# Antibody variants against a polymerase beta nucleotidyltransferase domain-containing protein

Target, a bacterial polymerase beta nucleotidyltransferase domain-containing protein: MKLKERFLKIAEDFSVELIFLFGSQKEKGYSLLKGEKIRDTDPLADLDVGVVFKKGAFPKKPYKNFGSLYFEFAEIFSPLKIDLVFLQETESVLQFEAIKGICVFKKSREALDDYIERVLKFAADWKVMRDRIDNEFLGLGARYDK

Starting antibody Fv, with heavy and light chains each numbered sequentially: VH: QVQLQESGPGLVKPSETLSLTCTVSGFSIYGRSFHWVRQAPGKGLEWLGVIYYTGTAYYNTPFTSRLTISVDTSKNQFSLKLSSVTAADTAVYYCARIFSTLDHHWGQGTLVTVSS VL: EIVLTQSPDFQSVTPKEKVTITCRASQSGPSVFHWYQQKPDQSPKLLIKHVDTLESGIPSRFSGSGSGTDFTLTINSLEAEDAATYYCQQVYKNSATFGQGTKLEIK

A model of the two together, with the target as the first chain:
């Protein structure tokens, strides 16, 4: 409970629109935010923490904001090791992995839905090139229009 | 009102264990990490290690065999033990909160002298 | 392991002059970089956080800059109260490293 409140305030103070937990440790990370203890941590595994900033608020010098956010989250998610990612500067594949995870902070439902839609539209362009492997992320019902 | 306060013996004999406690007041150590830093007389600052409230600690490489940092969240305290001390371990020892810039704080320091 | 090398180790400076202190890190990477001021018998005082952001209450004559492995603290018009030892610090992963310090004296 206290950790969750601190987490949300940090997200607001840094003008973060969305935060996702993803990768193999995402459920343990979520348990920590709920105030639950975790056990049997893999010292070689990282918790992936993906951040989306508000429009126009993407840091001019990302390395500064990265360092600040990294250590704030490292405290919150202890004893898990974290891998912090600013999703807006990454490849679409990583952003796709993030939206399959757990959204632990959203400014609004609209902000979350808009971001997911953008990621899925971008992935759809790659889907045309990857249809040969029959790998399906997007829903099949979008056949008539984009 | 926020304060970090070092306490412990000011004199330690060679080969014994130096033991210090940092008492945190004005805020909780829950969800936070804290550091030990020392400064030998006339010398620069030397980072010793960090502990997270969960008990997870990381140490500066030269100290990994001699240094233990621990935490007691029920007392809002964290502690340092440095074994097998020599005169080279004579220093002012600080506890500090370094990783967060939102509540960055240092203790006033405590001198520990290693002498027979 | 990160090593920070400051330059110079010592500088005697006339009031009102510009002072530049440099800090070189042995590695670059996702890190946090700070500058501290320490006066005799006092705890270190955070001066500049995150390379170039002044801590609250610090006079505007202090500034920081740099990127990668090279960082600079500048005092644009030195005042007598600025006589102190200055330390850079880099925080990387779960460790922190201080530079060896730069002592400033007033002529």

Every structure and outcome here is a computed prediction, with no binding measured.

## Light CDR3 and the loops around it

Q: Step 1 makes the change K93Y in light CDR3. What does it do?

A: The design ranks about the same, so the start is kept. Lysine only grazes target F71, and tyrosine does no more. A hydrogen bond appears elsewhere, from heavy Y30 to the backbone of target L32, without lifting the rank.

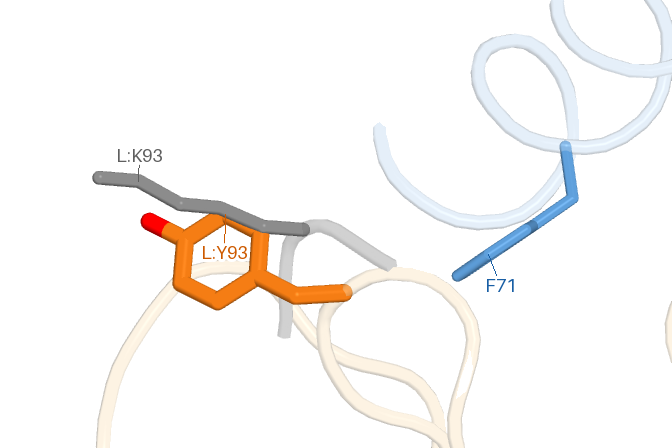
Light K93Y beside target F71, with the old side chain in gray, the new one in orange and the target in blue. The close-ups each come from a single predicted structure, whose polar contacts are dashed; the text follows the consensus of the predictions, so the two can differ.

Q: Step 2 combines R32L in heavy CDR1 with F99W in heavy CDR3. How does the pair fare?

A: It ranks far worse and is dropped. In the start, heavy R32 lies near the similarly positive target R6, and heavy F99 rests against target F71. Removing a repulsion and enlarging a ring both sound reasonable, yet the variant cannot be placed reliably on the target. There are no new contacts to interpret, and either change could be responsible.

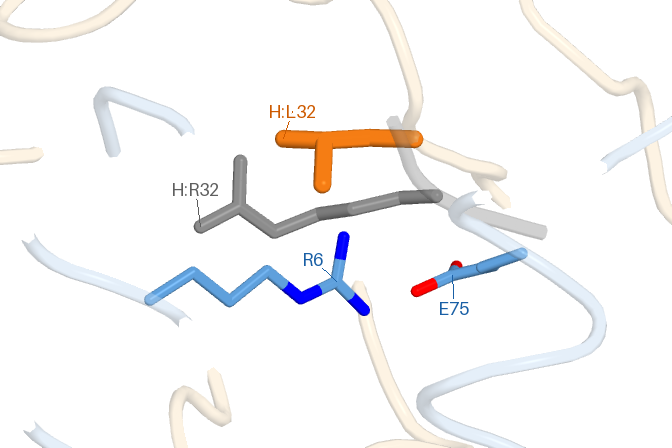
Heavy R32L with target R6 and E75.

## The CDR2 loops

Q: What happens in step 3, which pairs heavy Y52W with light D52K, one in each CDR2?

A: Computed binding goes down sharply, and the start stays. Heavy Y52 originally lies against target E75 and S78, while light D52 forms salt bridges with target K61 and K64. After the changes, the antibody's position is uncertain. A bulkier ring may not fit, or the lysine may be repelled, but this step cannot separate the two.

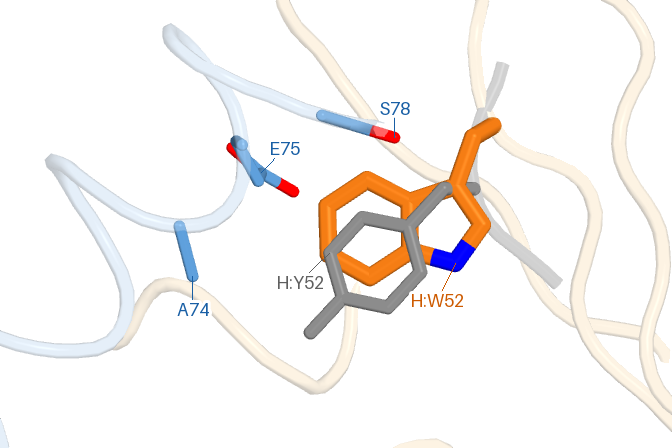
Heavy Y52W with target A74, E75 and S78.

Q: Step 4 tries Y58Q, further along heavy CDR2. What is the effect?

A: The change is predicted to be harmless, but brings no gain and is not kept. Neither tyrosine nor glutamine stays in touch with the target, which probably explains why a ring and an amide serve equally well.

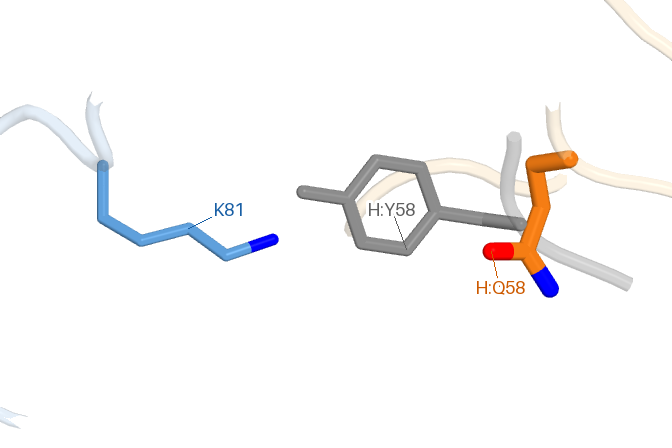
Heavy Y58Q with target K81.

Q: Step 5 reverses a charge in light CDR2 with D52R. How does it rank?

A: It ranks level with the start, which remains the best design so far. The salt bridges to target K61 and K64 disappear, and arginine puts its positive charge near target K64. Elsewhere, heavy Y30 and Y53 gain hydrogen bonds to the backbones of target L32 and I76, respectively, and heavy L102 meets target K9.

The salt bridges may be worth little, as is common in exposed places, or the new contacts may compensate. Tolerance of a positive charge here also shifts suspicion in step 3 toward heavy Y52W, although lysine and arginine need not behave alike.

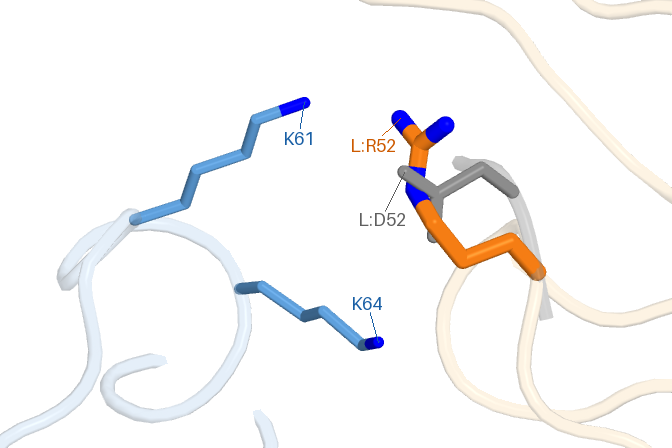
Light D52R with target K61 and K64.

## Light CDR3 and the edge of heavy CDR2

Q: Step 6 replaces a hydrophobic side chain in light CDR3 with a polar one, V91S. What follows?

A: Computed binding goes up, making this the best design so far. Valine sits against target F71, and serine keeps that contact. The gains lie on the other chain: heavy Y53 hydrogen bonds to the backbone of target I76, and heavy L102 settles against target K9 and I10.

The smaller side chain may let the antibody seat itself a little differently. Some of those contacts also appear in step 5 without a net benefit, so they are at most a partial explanation.

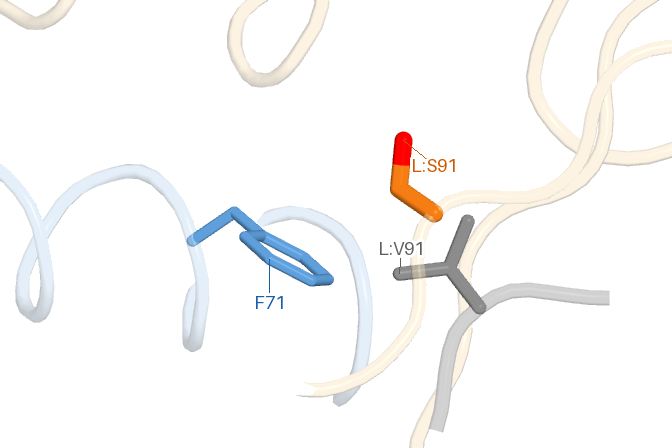
Light V91S with target F71.

Q: Building on light V91S, step 7 adds T56V in heavy CDR2 and S95T in light CDR3. What is the result?

A: The rank is essentially unchanged, and the pair is not adopted. Heavy position 56 only brushes target S78 and P79, as either threonine or valine. Light position 95 makes no lasting contact before or after.

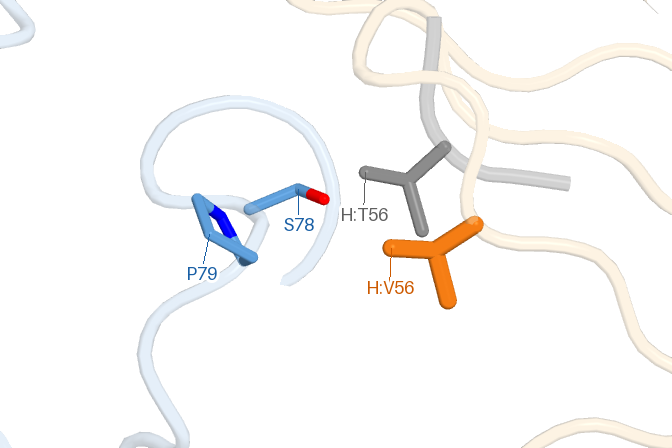
Heavy T56V with target S78 and P79.

Q: Step 8 makes heavy T56V alone. How does that compare with the best design so far?

A: It ranks better and is carried forward. Valine has nearly the shape of threonine, with a methyl in place of the hydroxyl, which may suit the nonpolar ring of target P79. Its contact with target S78 and P79 remains faint, however, and the added packing is elsewhere, between light H50 and target K64.

Comparison with step 7 suggests that light S95T cancels the benefit, for reasons the contacts do not reveal.

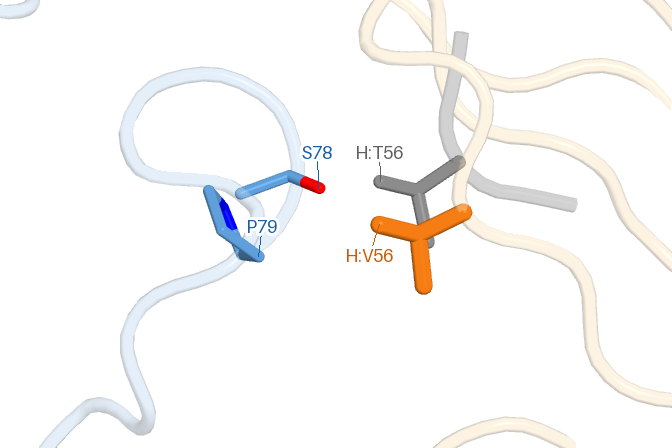
Heavy T56V, made alone, with target S78 and P79.

## Polar contacts in both CDR2 loops

Q: Step 9 brings together heavy T54S and light H50Q. What do they do?

A: Together they are predicted to be helpful, and both are kept. Serine at heavy 54 sheds a methyl but preserves threonine's hydrogen bond and packing with target S78. Light H50 lies against target K64 and S68 and hydrogen bonds to the latter. Glutamine keeps that bond and the packing on K64, gives up the packing on S68, and adds a hydrogen bond to the K64 backbone.

A flexible amide may reach the polar groups of this target helix more easily than a rigid ring. Neither change is tested alone, so the credit belongs to the pair.

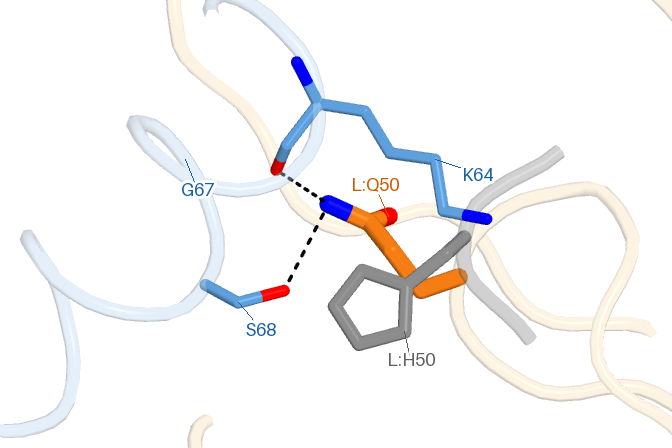
Light H50Q with target K64, G67 and S68.

## Heavy CDR1 and CDR2 around target E75

Q: Step 10 gives a heavy CDR1 glycine an acidic side chain, G31E. Which way does the prediction go?

A: The design ranks worse, so glycine stays. Both residues hydrogen bond to target R6 through their backbone, but glutamate forms no salt bridge with it and instead leans on the hydrophobic target L3 and I76.

Heavy Y52 and S54 pick up contacts with target A74 and P79, respectively. Meanwhile, heavy Y30 and Y53 lose their hydrogen bonds to the backbones of target L32 and I76, and heavy L102 leaves target F14. A charge in greasy surroundings, along with shifted neighbouring loops, plausibly accounts for the decline.

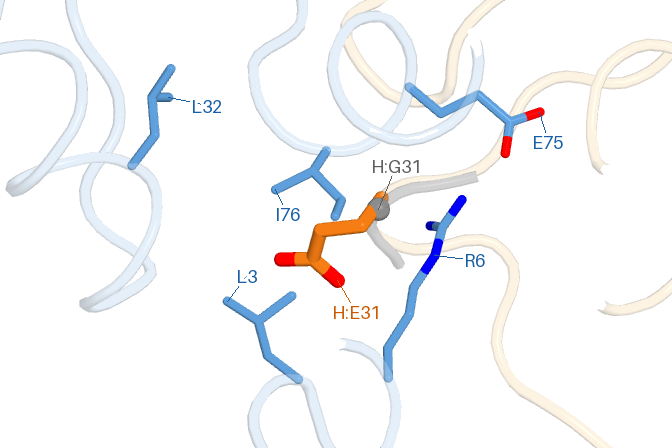
Heavy G31E with target L3, R6, L32, E75 and I76.

Q: Step 11 places arginine in heavy CDR1 with S33R. How does it fare?

A: It ranks far worse and is discarded. Serine nestles against target E75, hydrogen bonding through both its side chain and its backbone. Arginine keeps the backbone bond and the packing, forms a salt bridge with E75, and reaches target F71, touching it and bonding to its backbone. Heavy R32 now presses on the similarly charged target R6, while heavy V56 loses target P79 and light P30 loses target F66.

Losses on both chains suggest that the long side chain pries the surfaces out of alignment. A new salt bridge is no guarantee of a better design.

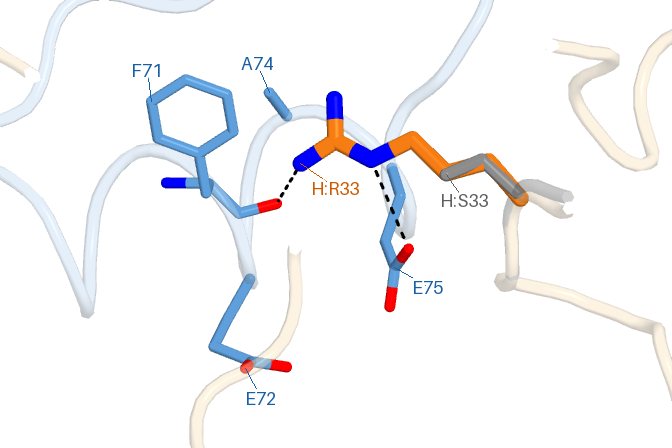
Heavy S33R with target F71, E72, A74 and E75.

Q: Step 12 returns to heavy CDR2 with Y52K. What happens?

A: Computed binding goes down, and tyrosine is retained. Its ring covers target E75 and S78, whereas lysine touches only S78 and makes no salt bridge with E75. Heavy L102 also loses contact with target K9. Tyrosine's flat shape seems to matter more here than a complementary charge, and step 3 hints, without proof, that a larger ring is no substitute.

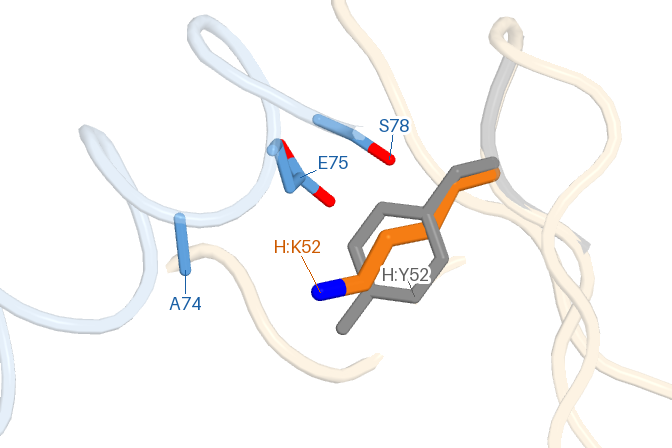
Heavy Y52K with target A74, E75 and S78.

## The light chain near target F66 and F71

Q: Step 13 tries a hydrophobic residue in light CDR3, K93L. What is the effect?

A: Computed binding holds steady, and the change is not kept. Like lysine, and like tyrosine in step 1, leucine only skims target F71. Heavy S54 gains a contact with target P79 to no clear effect. Light position 93 appears too peripheral for its chemistry to count for much.

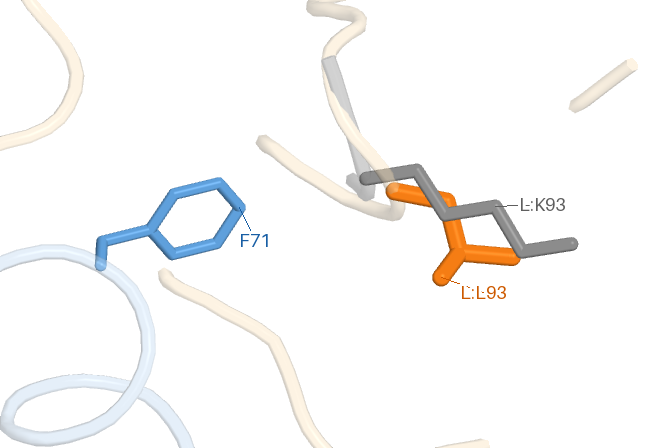
Light K93L with target F71.

Q: Step 14 swaps proline for an aromatic residue in light CDR1, P30F. How does it rank?

A: The two designs rank about equally, so proline stays. Proline rests on target F66, while phenylalanine finds no stable partner. Neighbouring light S31 moves against target G67 and F71, and light Q50 loses its packing on target K64. This edge seems able to trade contacts at little cost.

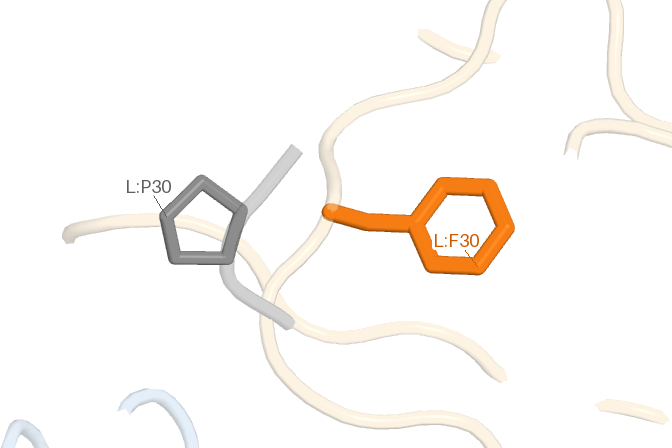
Light P30F, with the old binder laid onto the new pose and no target residue close enough to be drawn.

## The whole interface

The best design overall comes from step 9. It carries heavy T54S and T56V with light H50Q and V91S, ranks far better than the start, and has a confidently predicted interface.

Final sequence: VH: QVQLQESGPGLVKPSETLSLTCTVSGFSIYGRSFHWVRQAPGKGLEWLGVIYYSGVAYYNTPFTSRLTISVDTSKNQFSLKLSSVTAADTAVYYCARIFSTLDHHWGQGTLVTVSS VL: EIVLTQSPDFQSVTPKEKVTITCRASQSGPSVFHWYQQKPDQSPKLLIKQVDTLESGIPSRFSGSGSGTDFTLTINSLEAEDAATYYCQQSYKNSATFGQGTKLEIK

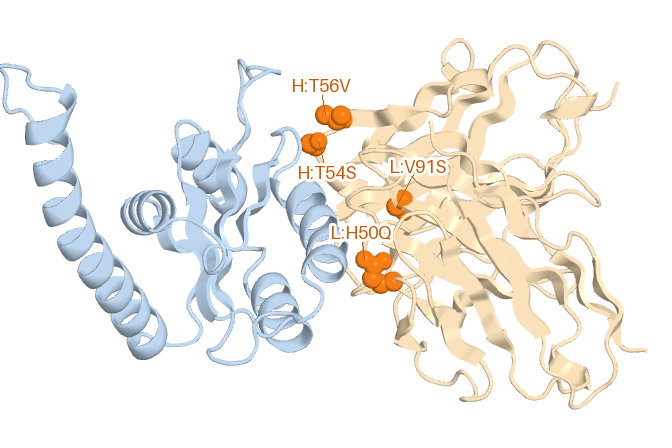
The final complex, with the target in pale blue, the binder in pale orange and side chains that differ from the start as orange spheres.

## What this target wants from a binder

The predictions favor a close fit along the target helix from K64 to I76. Heavy S33, Y52 and R97 surround target E75, while heavy F99 and light V32 and S91 gather on target F71. Heavy S100 and T101 hydrogen bond to target E72, and heavy L102 extends the packing to target K9, I10, D13 and F14. Several of these positions are never varied alone, so their importance is inferred from the modelled contacts.

Among the residues compared, the predictions favor small ones in tight places: glycine at heavy 31 and serine at heavy 33 and light 91. They also favor tyrosine at heavy 52 and valine at heavy 56, near target P79. Serine at heavy 54 and glutamine at light 50 are favored as a pair, supplying hydrogen bonds to target S78, S68 and the K64 backbone.

The predictions argue against long charged side chains at heavy 31, 33 and 52, even with an opposite charge nearby. They also disfavor heavy R32L with F99W, and heavy Y52W with light D52K, while light S95T appears to erase a gain. The single changes at heavy 58 and light 30, 52 and 93 make little difference. Across these variants, fit appears to matter more than charge pairing.